Biochemist: The target is a DUF2442 domain-containing protein from Alphaproteobacteria, and the binder is an antibody Fv. Residues are numbered sequentially along each chain.

Target sequence: MHPDVITVDVLEGYALLLTFANGEKRIFSVEPYLDRGIFRELRDPAYFRSVRAISGFVSWPHEQDFSPDTLYLKSVPATLPKALP

Starting heavy and light chains: VH: EVQLQESGPGLVKPSETLSLTCTVSGDLGSYYEFNWIRQPPGRALEWMGYIRRSGITDYSLSLRSRITISRDTSKNQYSLRLSSVTAADTAMYYCALAINGRGILDYWGQGTTVTVSS VL: DIVLTQSPSSLSASVGDRVTITCRASESLSFFGRNYLHWFQQKPGKAPKLLIYLASKLQSGVPSRFSGSGSGTDFTLTISSLQPEDFATYYCQQDDEVPFTFGQGTKLEIK

Folding the sequences together gives this model.
């Protein structure tokens, strides 16, 4: 299974910078999920910033959760090779 | 306890603008979706649109060209404007509220009837 | 737009009967383990009242004779033993995607 998330930092544009237990840093976009169900609340910027890494998951206070597998599989590496031409 | 009350003219002439206000009492919390929903006589409920606490709006496709939902947070008032009305816009109009990000419409006003007629 | 189709459009029943109403969605309402389908009761001249949320959860203050079931596209509201105050029109509603939509309604009448 994929490593747990240890830390989460909020980026611009509804993106999260994730640090995984194996030391990888990855960027996860929340944008694809923001129009459905309870995830619509995440469009409030103040609420979006309330995200925490909890038990390897990323979670918000009102039960919006992403599992470490989802976070790993749907994120891209944050390290420089692609972000810096 | 959250309470909602619709107000506005009960009669609007064709081609004019329907304008309603919903006055809200109680604590809405950190997030909400404030909705307008209508029901033509003897017919099903129709969602018209909402405004979020952030000011973001979204509208039903069929009404998008004619509808504006706005708020005055200093007065806890939310407004509906529907332009170029016809007899098809005759309905009971409700305001309804979903709070705390759940999307569940568990707070409704009592409704106000608007008739579009010469 | 997600279309919700209720069945039947109307029915007659007696006090004490078990009543079942169905709602079919044109697209799945399931997202991250939740089914975004809710049930409302509406009496003439009154605003709708929430009964069941997220397909199966009973709203506070609603009698336990009301229950909901289903997932994805097919949902059911059940009244286990009909009471006189239950004669009303029932609507399903989805808030999975904007525009939110309602079913056409099911009118429950006394036999």
């Amino acid at each position: 299974m994929h490593p747990d998330v240890i830390t989460v930092d909020v980026l611009e544009g509804y993106a999260l910078l994730l640090t995984f237990a194996n030391g990888e840093k990855r960027i996860f976009s929340v944008e694809p999920y923001l129009d459905r169900g309870i995830f619509r609340e995440l469009r409030d910027p103040a609420y979006f910033r309330s995200v925490r890494a909890i038990s390897g998951f990323v979670s918000w206070p009102h039960e919006q959760d992403f599992s470490p597998d989802t976070l790993y599989l749907k994120s891209v590496p944050a390290t420089l090779p692609k972000a810096l031409p | 306890e959250v309470q909602l009350q619709e107000s506005g003219p009960g009669l609007v002439k064709p081609s004019e603008t329907l304008s309603l206000t919903c006055t809200v009492s109680g604590d809405l919390g950190s997030y909400y979706e404030f909705n307008w929903i209508r029901q033509p006589p003897g017919r099903a409920l129709e969602w018209m649109g909402y405004i979020r606490r952030s000011g973001i709006t979204d509208y039903s496709l069929s009404l998008r060209s004619r509808i504006t939902i706005s708020r005055d947070t200093s007065k806890n008032q939310y407004s509906l404007r529907l332009s170029s009305v016809t007899a098809a816009d005759t309905a009971m109009y409700y305001c309804a509220l979903a709070i705390n990000g759940r999307g569940i419409l568990d707070y409704w006003g009592q409704g106000t009837t608007v008739t579009v007629s010469s | 737009d997600i279309v919700l189709t209720q069945s039947p459009s109307s029915l007659s029943a007696s006090v004490g009967d078990r009543v079942t109403i169905t709602c079919r969605a044109s697209e799945s309402l399931s997202f991250f383990g939740r089914n975004y389908l809710h049930w409302f009761q509406q009496k003439p001249g009154k605003a709708p009242k929430l009964l069941i949320y997220l397909a199966s959860k009973l709203q506070s203050g609603v009698p336990s004779r009301f229950s909901g079931s289903g997932s994805g596209t097919d949902f059911t509201l059940t009244i286990s033993s009909l009471q006189p105050e239950d004669f009303a029109t029932y609507y399903c509603q989805q808030d999975d995607e904007v525009p939110f939509t309602f079913g056409q309604g099911t009118k429950l009448e006394i036999k």

Every structure and every effect on binding discussed here is computed, from a structure prediction model's scoring of the interface, not measured. The first step makes two mutations in the starting design, light R34Y in CDR-L1 and light F100Y in CDR-L3. Light R34 packs against target I38 and forms a salt bridge with target E63; light F100 packs on target R40. Does the pair weaken or strengthen predicted binding to the target?

Structural biologist: Weakens, by a large predicted margin. The model finds no binding pose it trusts, so the new contacts can't be read. Losing the positive charge that faces E63 is a likely contributor, but the pair doesn't separate the two mutations. The starting design remains the running best.

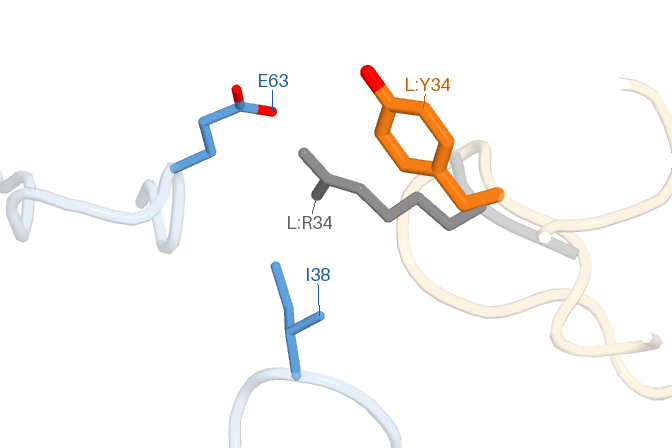
Light R34Y laid onto the earlier design's pose, with the old side chain in gray, the new one in orange and target I38 and E63 in blue. Only one of the repeated predictions is pictured each time, with dashes for its possible hydrogen bonds; only those that persist from model to model count as bonds in the text.

Biochemist: Next, from that same starting design, come heavy Y31K in CDR-H1 and light Y36I in CDR-L1. Heavy Y31 packs on target E41 and D44. Light Y36 packs on target G37, and its side chain hydrogen-bonds to the backbone of I38. How is this variant predicted to bind compared with the running best?

Structural biologist: Much more weakly, by the prediction. Again no trustworthy pose emerges. Isoleucine can't make the hydrogen bond that light Y36 offers, which may be part of the cost; lysine's share is unknown. The starting design carries on.

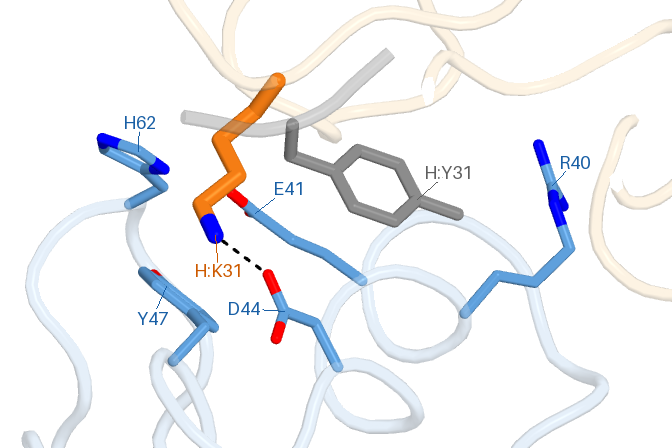
Heavy Y31K, with target R40, E41, D44, Y47 and H62.

Biochemist: This step pairs heavy N100I in CDR-H3 with light R34H. Heavy N100 makes only marginal contact with target H62, while light R34 has the I38 packing and E63 salt bridge already described. Does the pair make the predicted association less stable?

Structural biologist: Yes, it is predicted to be less stable. Heavy I100 now packs on target E41. Light H34 packs on I38 and E63 and hydrogen-bonds to E63's backbone, while light K57 picks up a salt bridge with E63. Two backbone hydrogen bonds disappear, from light S30 to R36 and from light D96 to R40. Those losses may outweigh the gains. The running best is unchanged.

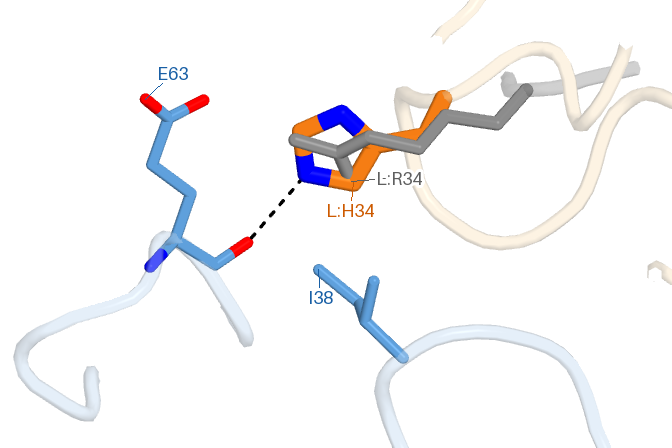
Light R34H, with target I38 and E63.

Biochemist: Now heavy Y31H and heavy R52Q, in CDR-H1 and CDR-H2. Heavy Y31 packs on target E41 and D44; heavy R52 sits near target R40 and R43, positive facing positive. Does the pair weaken or strengthen predicted binding?

Structural biologist: Strengthens, in the prediction. Heavy H31 hydrogen-bonds to E41 and packs on E41, Y47 and H62. Heavy Q52 hydrogen-bonds to R43, which also gains a hydrogen bond from heavy Y50 and a salt bridge from heavy D58. Heavy S54 now packs on D44. Removing a like charge beside two arginines probably helps, though the mutations weren't separated. Both go into the running best.

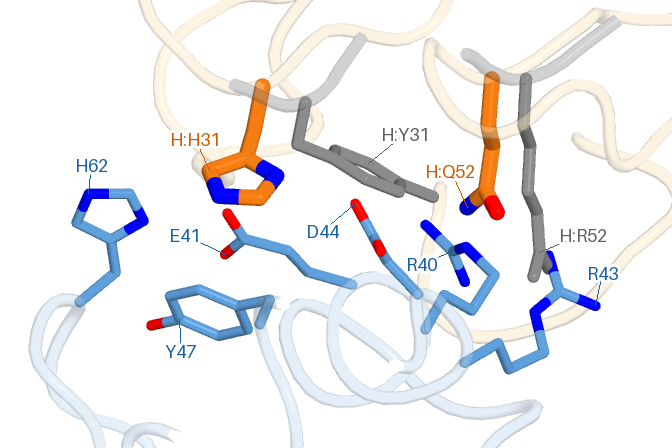
Heavy Y31H and heavy R52Q, with target R40, E41, R43, D44, Y47 and H62.

Biochemist: On that new design, the mutations are heavy S54Y in CDR-H2 and light V98Q in CDR-L3. Heavy S54 packs on target D44, and light V98 only grazes R40. How is the variant predicted to bind compared with the running best?

Structural biologist: More weakly, as modelled. Heavy Y54 packs on D44 and P45, and light Q98 stays marginal. Several contacts form elsewhere, including one between heavy E33 and R40, but the heavy D58 salt bridge with R43 and the light D96 backbone hydrogen bond to R40 are lost. The bulkier tyrosine may disturb that arrangement. Neither mutation is kept.

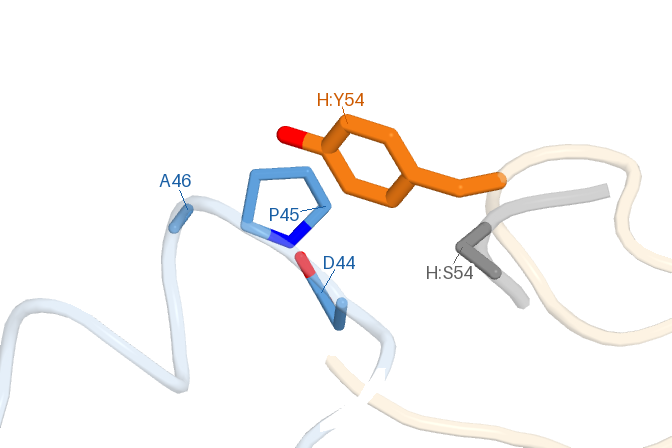
Heavy S54Y, with target D44, P45 and A46.

Biochemist: Heavy D58E in CDR-H2 is tried with heavy G101D in CDR-H3. Heavy D58 holds its salt bridge with target R43; heavy G101 lies at the fringe of I38, E41 and H62. Does this make the predicted association less stable?

Structural biologist: No, predicted stability is about the same. Heavy E58 keeps the salt bridge with R43, as expected when the negative charge is preserved. Heavy D101 has no lasting contact with the target. The running best stays as it was.

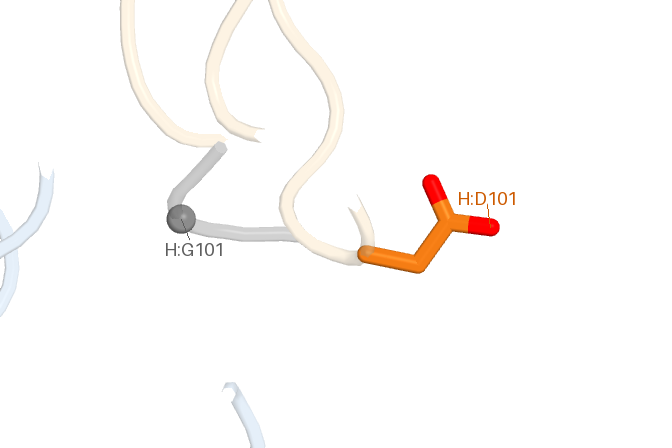
Heavy G101D, with the old binder laid onto the new pose and no target residue close enough to be drawn.

Biochemist: Next are heavy Y50L in CDR-H2 and light D95K in CDR-L3. Heavy Y50 hydrogen-bonds to target R43, and light D95 uses its backbone to hydrogen-bond to R40. Does the pair weaken or strengthen predicted binding?

Structural biologist: Weakens, and the predicted drop is large. Heavy L50 has no polar group for R43 and loses its contact. Light K95 keeps the backbone hydrogen bond but brings a positive charge close to R40. Both changes look unfavorable, and their shares can't be divided. The running best is retained.

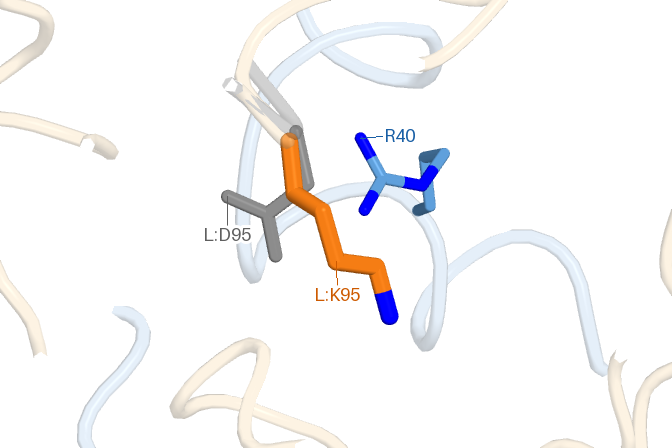
Light D95K, with target R40.

Biochemist: Heavy Y32F in CDR-H1 comes with light E97R in CDR-L3. Heavy Y32 has no lasting target contact; light E97 packs on target R36 and forms a salt bridge with it. How is this variant predicted to bind compared with the running best?

Structural biologist: More tightly, by the prediction. Yet heavy F32 gains no lasting contact, and light R97 swaps a salt bridge for a like charge near R36, though it still packs there. The contacts don't explain the improvement. Both mutations are carried forward.

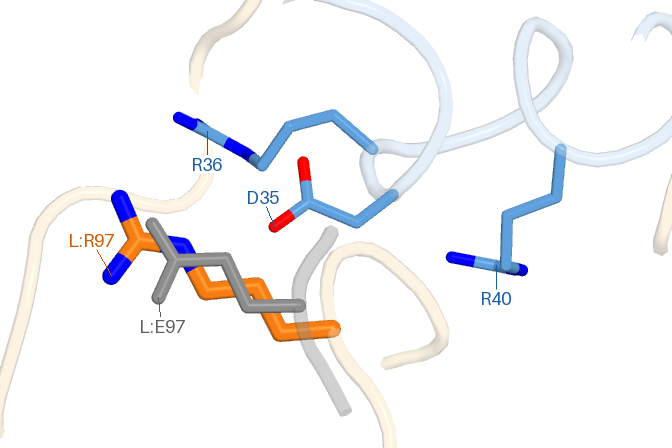
Light E97R, with target D35, R36 and R40.

Biochemist: From there, heavy G103R in CDR-H3 and light D96L in CDR-L3. Heavy G103 has no lasting contact. Light D96 packs on target R36 and forms a salt bridge with it, while its backbone hydrogen-bonds to G37's backbone and to R40. Does the predicted association become less stable?

Structural biologist: Yes, it is predicted to. Heavy R103 packs on I38. Light L96 keeps the packing and both backbone hydrogen bonds but loses the salt bridge with R36. That loss could matter, but so could the new arginine, and this step can't tell them apart. Neither is kept.

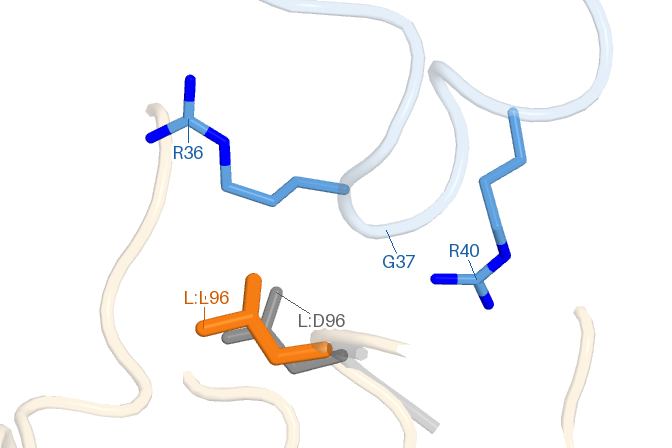
Light D96L, with target R36, G37 and R40.

Biochemist: Light D96L returns, now with light F32M in CDR-L1. Light F32 packs on target Y33, F39 and F66; light D96 has the contacts just described. Does this pair weaken or strengthen predicted binding?

Structural biologist: Neither; the prediction holds steady. Light M32 packs on the same three aromatic residues, so one flexible nonpolar side chain seems able to stand in for the ring. Light L96 again loses only the salt bridge. The running best doesn't change.

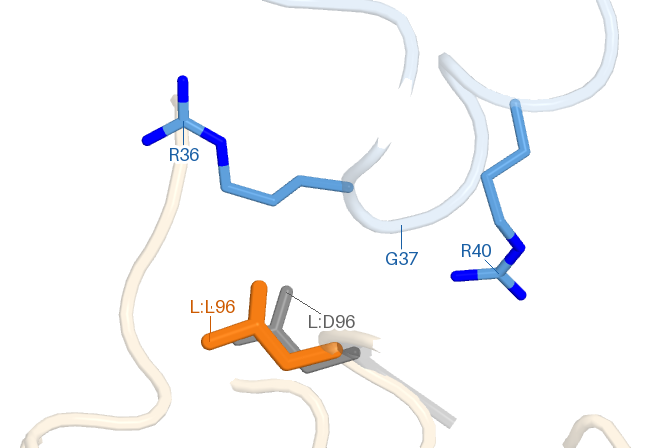
Light D96L, with target R36, G37 and R40.

Biochemist: The same light D96L is now paired with heavy L105K in CDR-H3, a position with no lasting target contact. How is the variant predicted to bind compared with the running best?

Structural biologist: It is predicted to bind more tightly. Heavy K105 still touches nothing lasting, and light L96 keeps its packing and backbone bonds. Elsewhere, heavy Q52 hydrogen-bonds to R40's backbone, heavy R102 packs on and hydrogen-bonds to H62, and light R97 moves out of contact with R36. Relief of that like-charge contact may help. Both mutations join the running best.

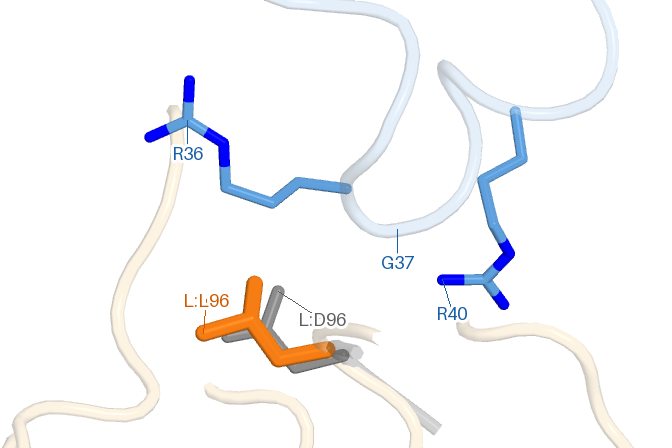
Light D96L, with target R36, G37 and R40.

Biochemist: Two CDR-L1 mutations follow, light F32E and light R34S. Light F32 packs on target Y33, F39 and F66, and light R34 holds its salt bridge with E63. Does the pair make the predicted association less stable?

Structural biologist: Yes, less stable, as modelled. Light E32 still packs on Y33 and F39 but loses F66, and light S34 makes no lasting contact. The heavy R102 hydrogen bond to H62 also goes. A charge among aromatics and a lost salt bridge are both plausible causes. The running best stands.

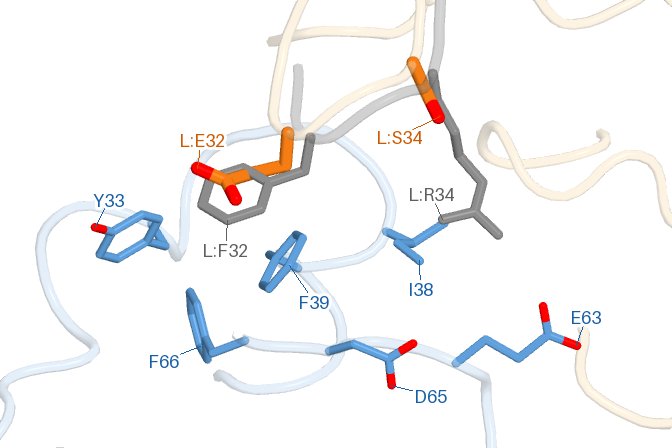
Light F32E and light R34S, with target Y33, I38, F39, E63, D65 and F66.

Biochemist: Light R34N is next, with light Y36M. Light R34 bridges to target E63; light Y36 packs on G37 and hydrogen-bonds to the backbone of I38. Does this weaken or strengthen predicted binding?

Structural biologist: Weakens, with a large predicted loss. Light N34 has no lasting contact. Light M36 packs on G37 and I38 but can't replace tyrosine's hydrogen bond. Heavy R102 turns from H62 to form a salt bridge with E63, which evidently isn't enough in the model. Both mutations are dropped.

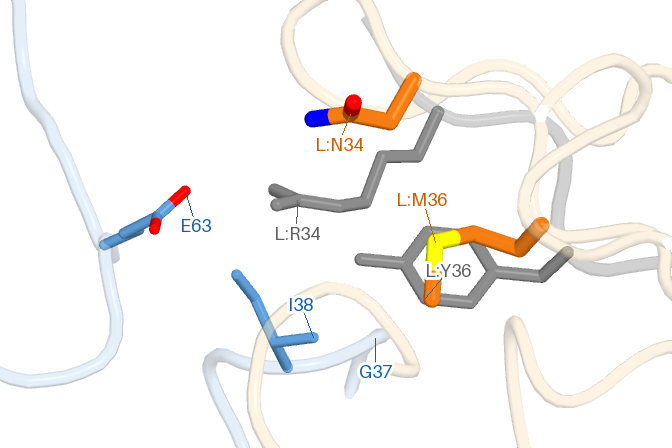
Light Y36M and light R34N, with target G37, I38 and E63.

Biochemist: Light R34Y is tried again, this time with light L96K. Light R34 still bridges to target E63, and light L96 packs on R36 with backbone hydrogen bonds to G37 and R40. How is this variant predicted to bind compared with the running best?

Structural biologist: Far more weakly, in the prediction. Light Y34 packs on I38 but gives up the salt bridge. Light K96 keeps every listed contact of leucine, yet adds a positive charge beside R36, which may be unwelcome. Heavy R102 also loses its hydrogen bond to H62. The running best is unaltered.

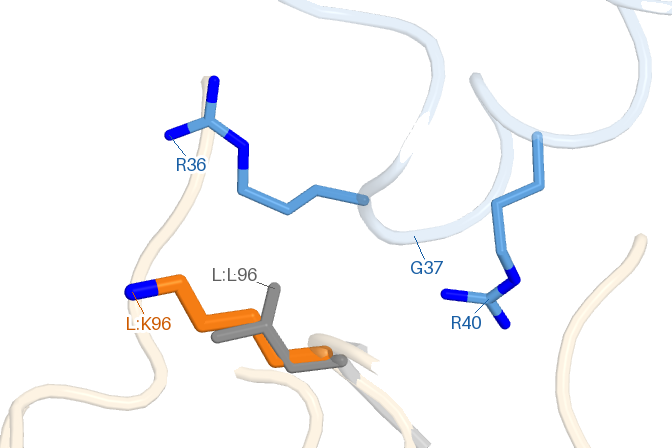
Light L96K, with target R36, G37 and R40.

Biochemist: Heavy D58N is combined with light D95P. Heavy D58 forms the salt bridge with target R43, and light D95 makes the backbone hydrogen bond to R40. Does the predicted association become less stable?

Structural biologist: Yes, the prediction is for lower stability. Heavy N58 lacks the charge and loses its lasting contact with R43, a likely reason for the drop. Light P95 keeps the backbone hydrogen bond, though its own effect remains unseparated. Neither mutation is adopted.

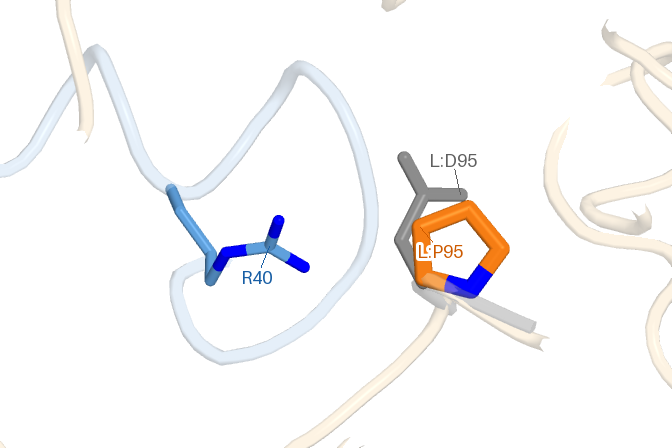
Light D95P, with target R40.

Biochemist: Now heavy Q52W and light L96E. Heavy Q52 hydrogen-bonds to the backbone of target R40; light L96 has its R36 packing and two backbone bonds. Does the pair weaken or strengthen predicted binding?

Structural biologist: Weakens, by the prediction. Heavy W52 packs on R40 and E41, and light E96 adds a salt bridge with R36. But heavy F32 loses its packing on R40 and E41, and heavy E33 loses its salt bridge with R40. The large tryptophan may displace those neighbors. The running best holds.

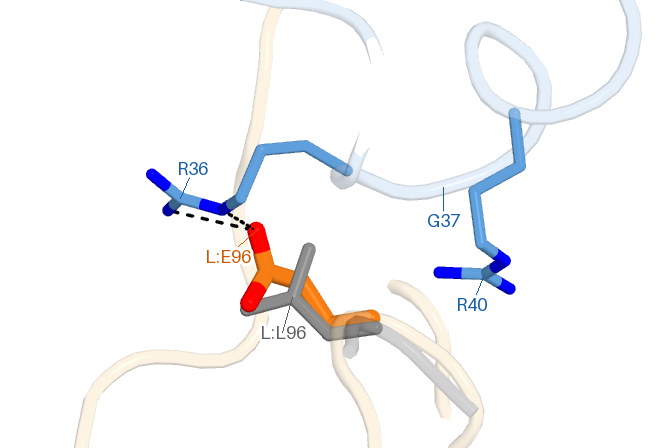
Light L96E, with target R36, G37 and R40.

Biochemist: Heavy F32K goes with light R34K. Heavy F32 packs on target R40 and E41, and light R34 bridges to E63. How is this variant predicted to bind compared with the running best?

Structural biologist: More weakly, as computed. Heavy K32 packs only on E41, and light K34 barely reaches I38 and E63. Keeping the positive charge isn't sufficient if the shorter lysine can't hold the salt bridge. Both are rejected.

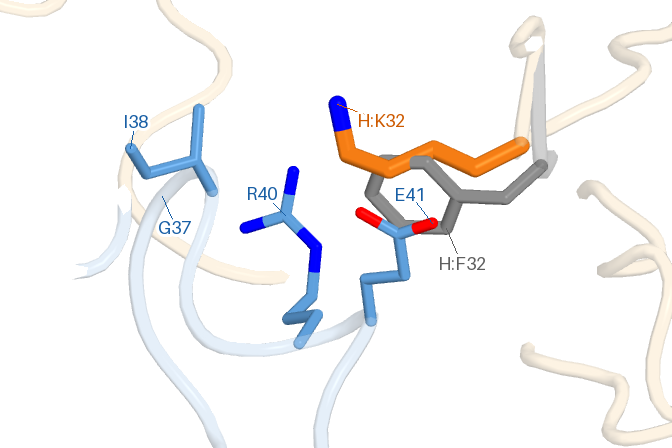
Heavy F32K, with target G37, I38, R40 and E41.

Biochemist: The mutations here are heavy G101R and light R34F. Heavy G101 makes slight contact with target I38; light R34 provides the E63 salt bridge. Does the predicted association become less stable?

Structural biologist: Yes, it is predicted to become less stable. Heavy R101 packs on I38 and E63 and forms its own salt bridge with E63, but light F34 has no lasting contact, and heavy R102 loses H62 altogether. Moving the positive charge to the heavy chain apparently doesn't compensate. The running best is kept.

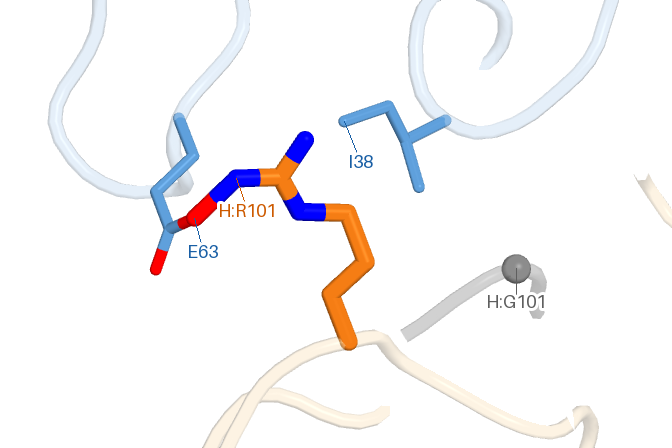
Heavy G101R, with the old binder laid onto the new pose and target I38 and E63 drawn.

Biochemist: Which design stands as the overall best, then, and what does it carry?

Structural biologist: The one from the step with heavy L105K and light D96L. Relative to the start it has heavy Y31H, Y32F, R52Q and L105K, and light D96L and E97R. It is predicted to bind far better than the starting design.

Final heavy and light chains: VH: EVQLQESGPGLVKPSETLSLTCTVSGDLGSHFEFNWIRQPPGRALEWMGYIQRSGITDYSLSLRSRITISRDTSKNQYSLRLSSVTAADTAMYYCALAINGRGIKDYWGQGTTVTVSS VL: DIVLTQSPSSLSASVGDRVTITCRASESLSFFGRNYLHWFQQKPGKAPKLLIYLASKLQSGVPSRFSGSGSGTDFTLTISSLQPEDFATYYCQQDLRVPFTFGQGTKLEIK

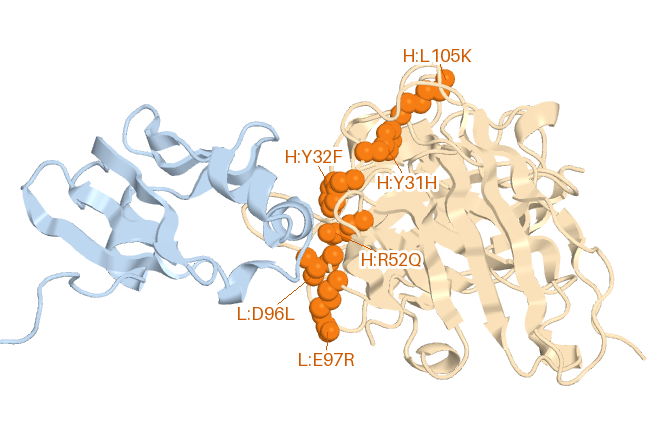
The whole final complex, target in pale blue and binder in pale orange, with the side chains that differ from the start as orange spheres.

Biochemist: What does this target want from a binder?

Structural biologist: The predictions favor a light chain with arginine at 34 to meet target E63; every replacement tried there came in a losing pair, even lysine. They favor tyrosine at light 36, for G37 and the backbone of I38. Light 32 should be nonpolar against Y33, F39 and F66: methionine was tolerated, while glutamate came with a loss. Light 95 and 96 supply backbone hydrogen bonds around G37 and R40. Leucine works at 96, but lysine at either position came with a large loss.

On the heavy chain, keep a negative charge at 58 for R43, where glutamate serves as well as aspartate, and keep tyrosine at 50. Heavy E33 pairs with R40. Glutamine at 52 looks better suited than arginine or bulky tryptophan, and phenylalanine at 32 better than lysine.

The broad caution is against adding positive charge near R36, R40 and R43, though light E97R sits in a winning pair, so that isn't absolute. Because mutations came in pairs, most of these single-residue lessons remain inferences.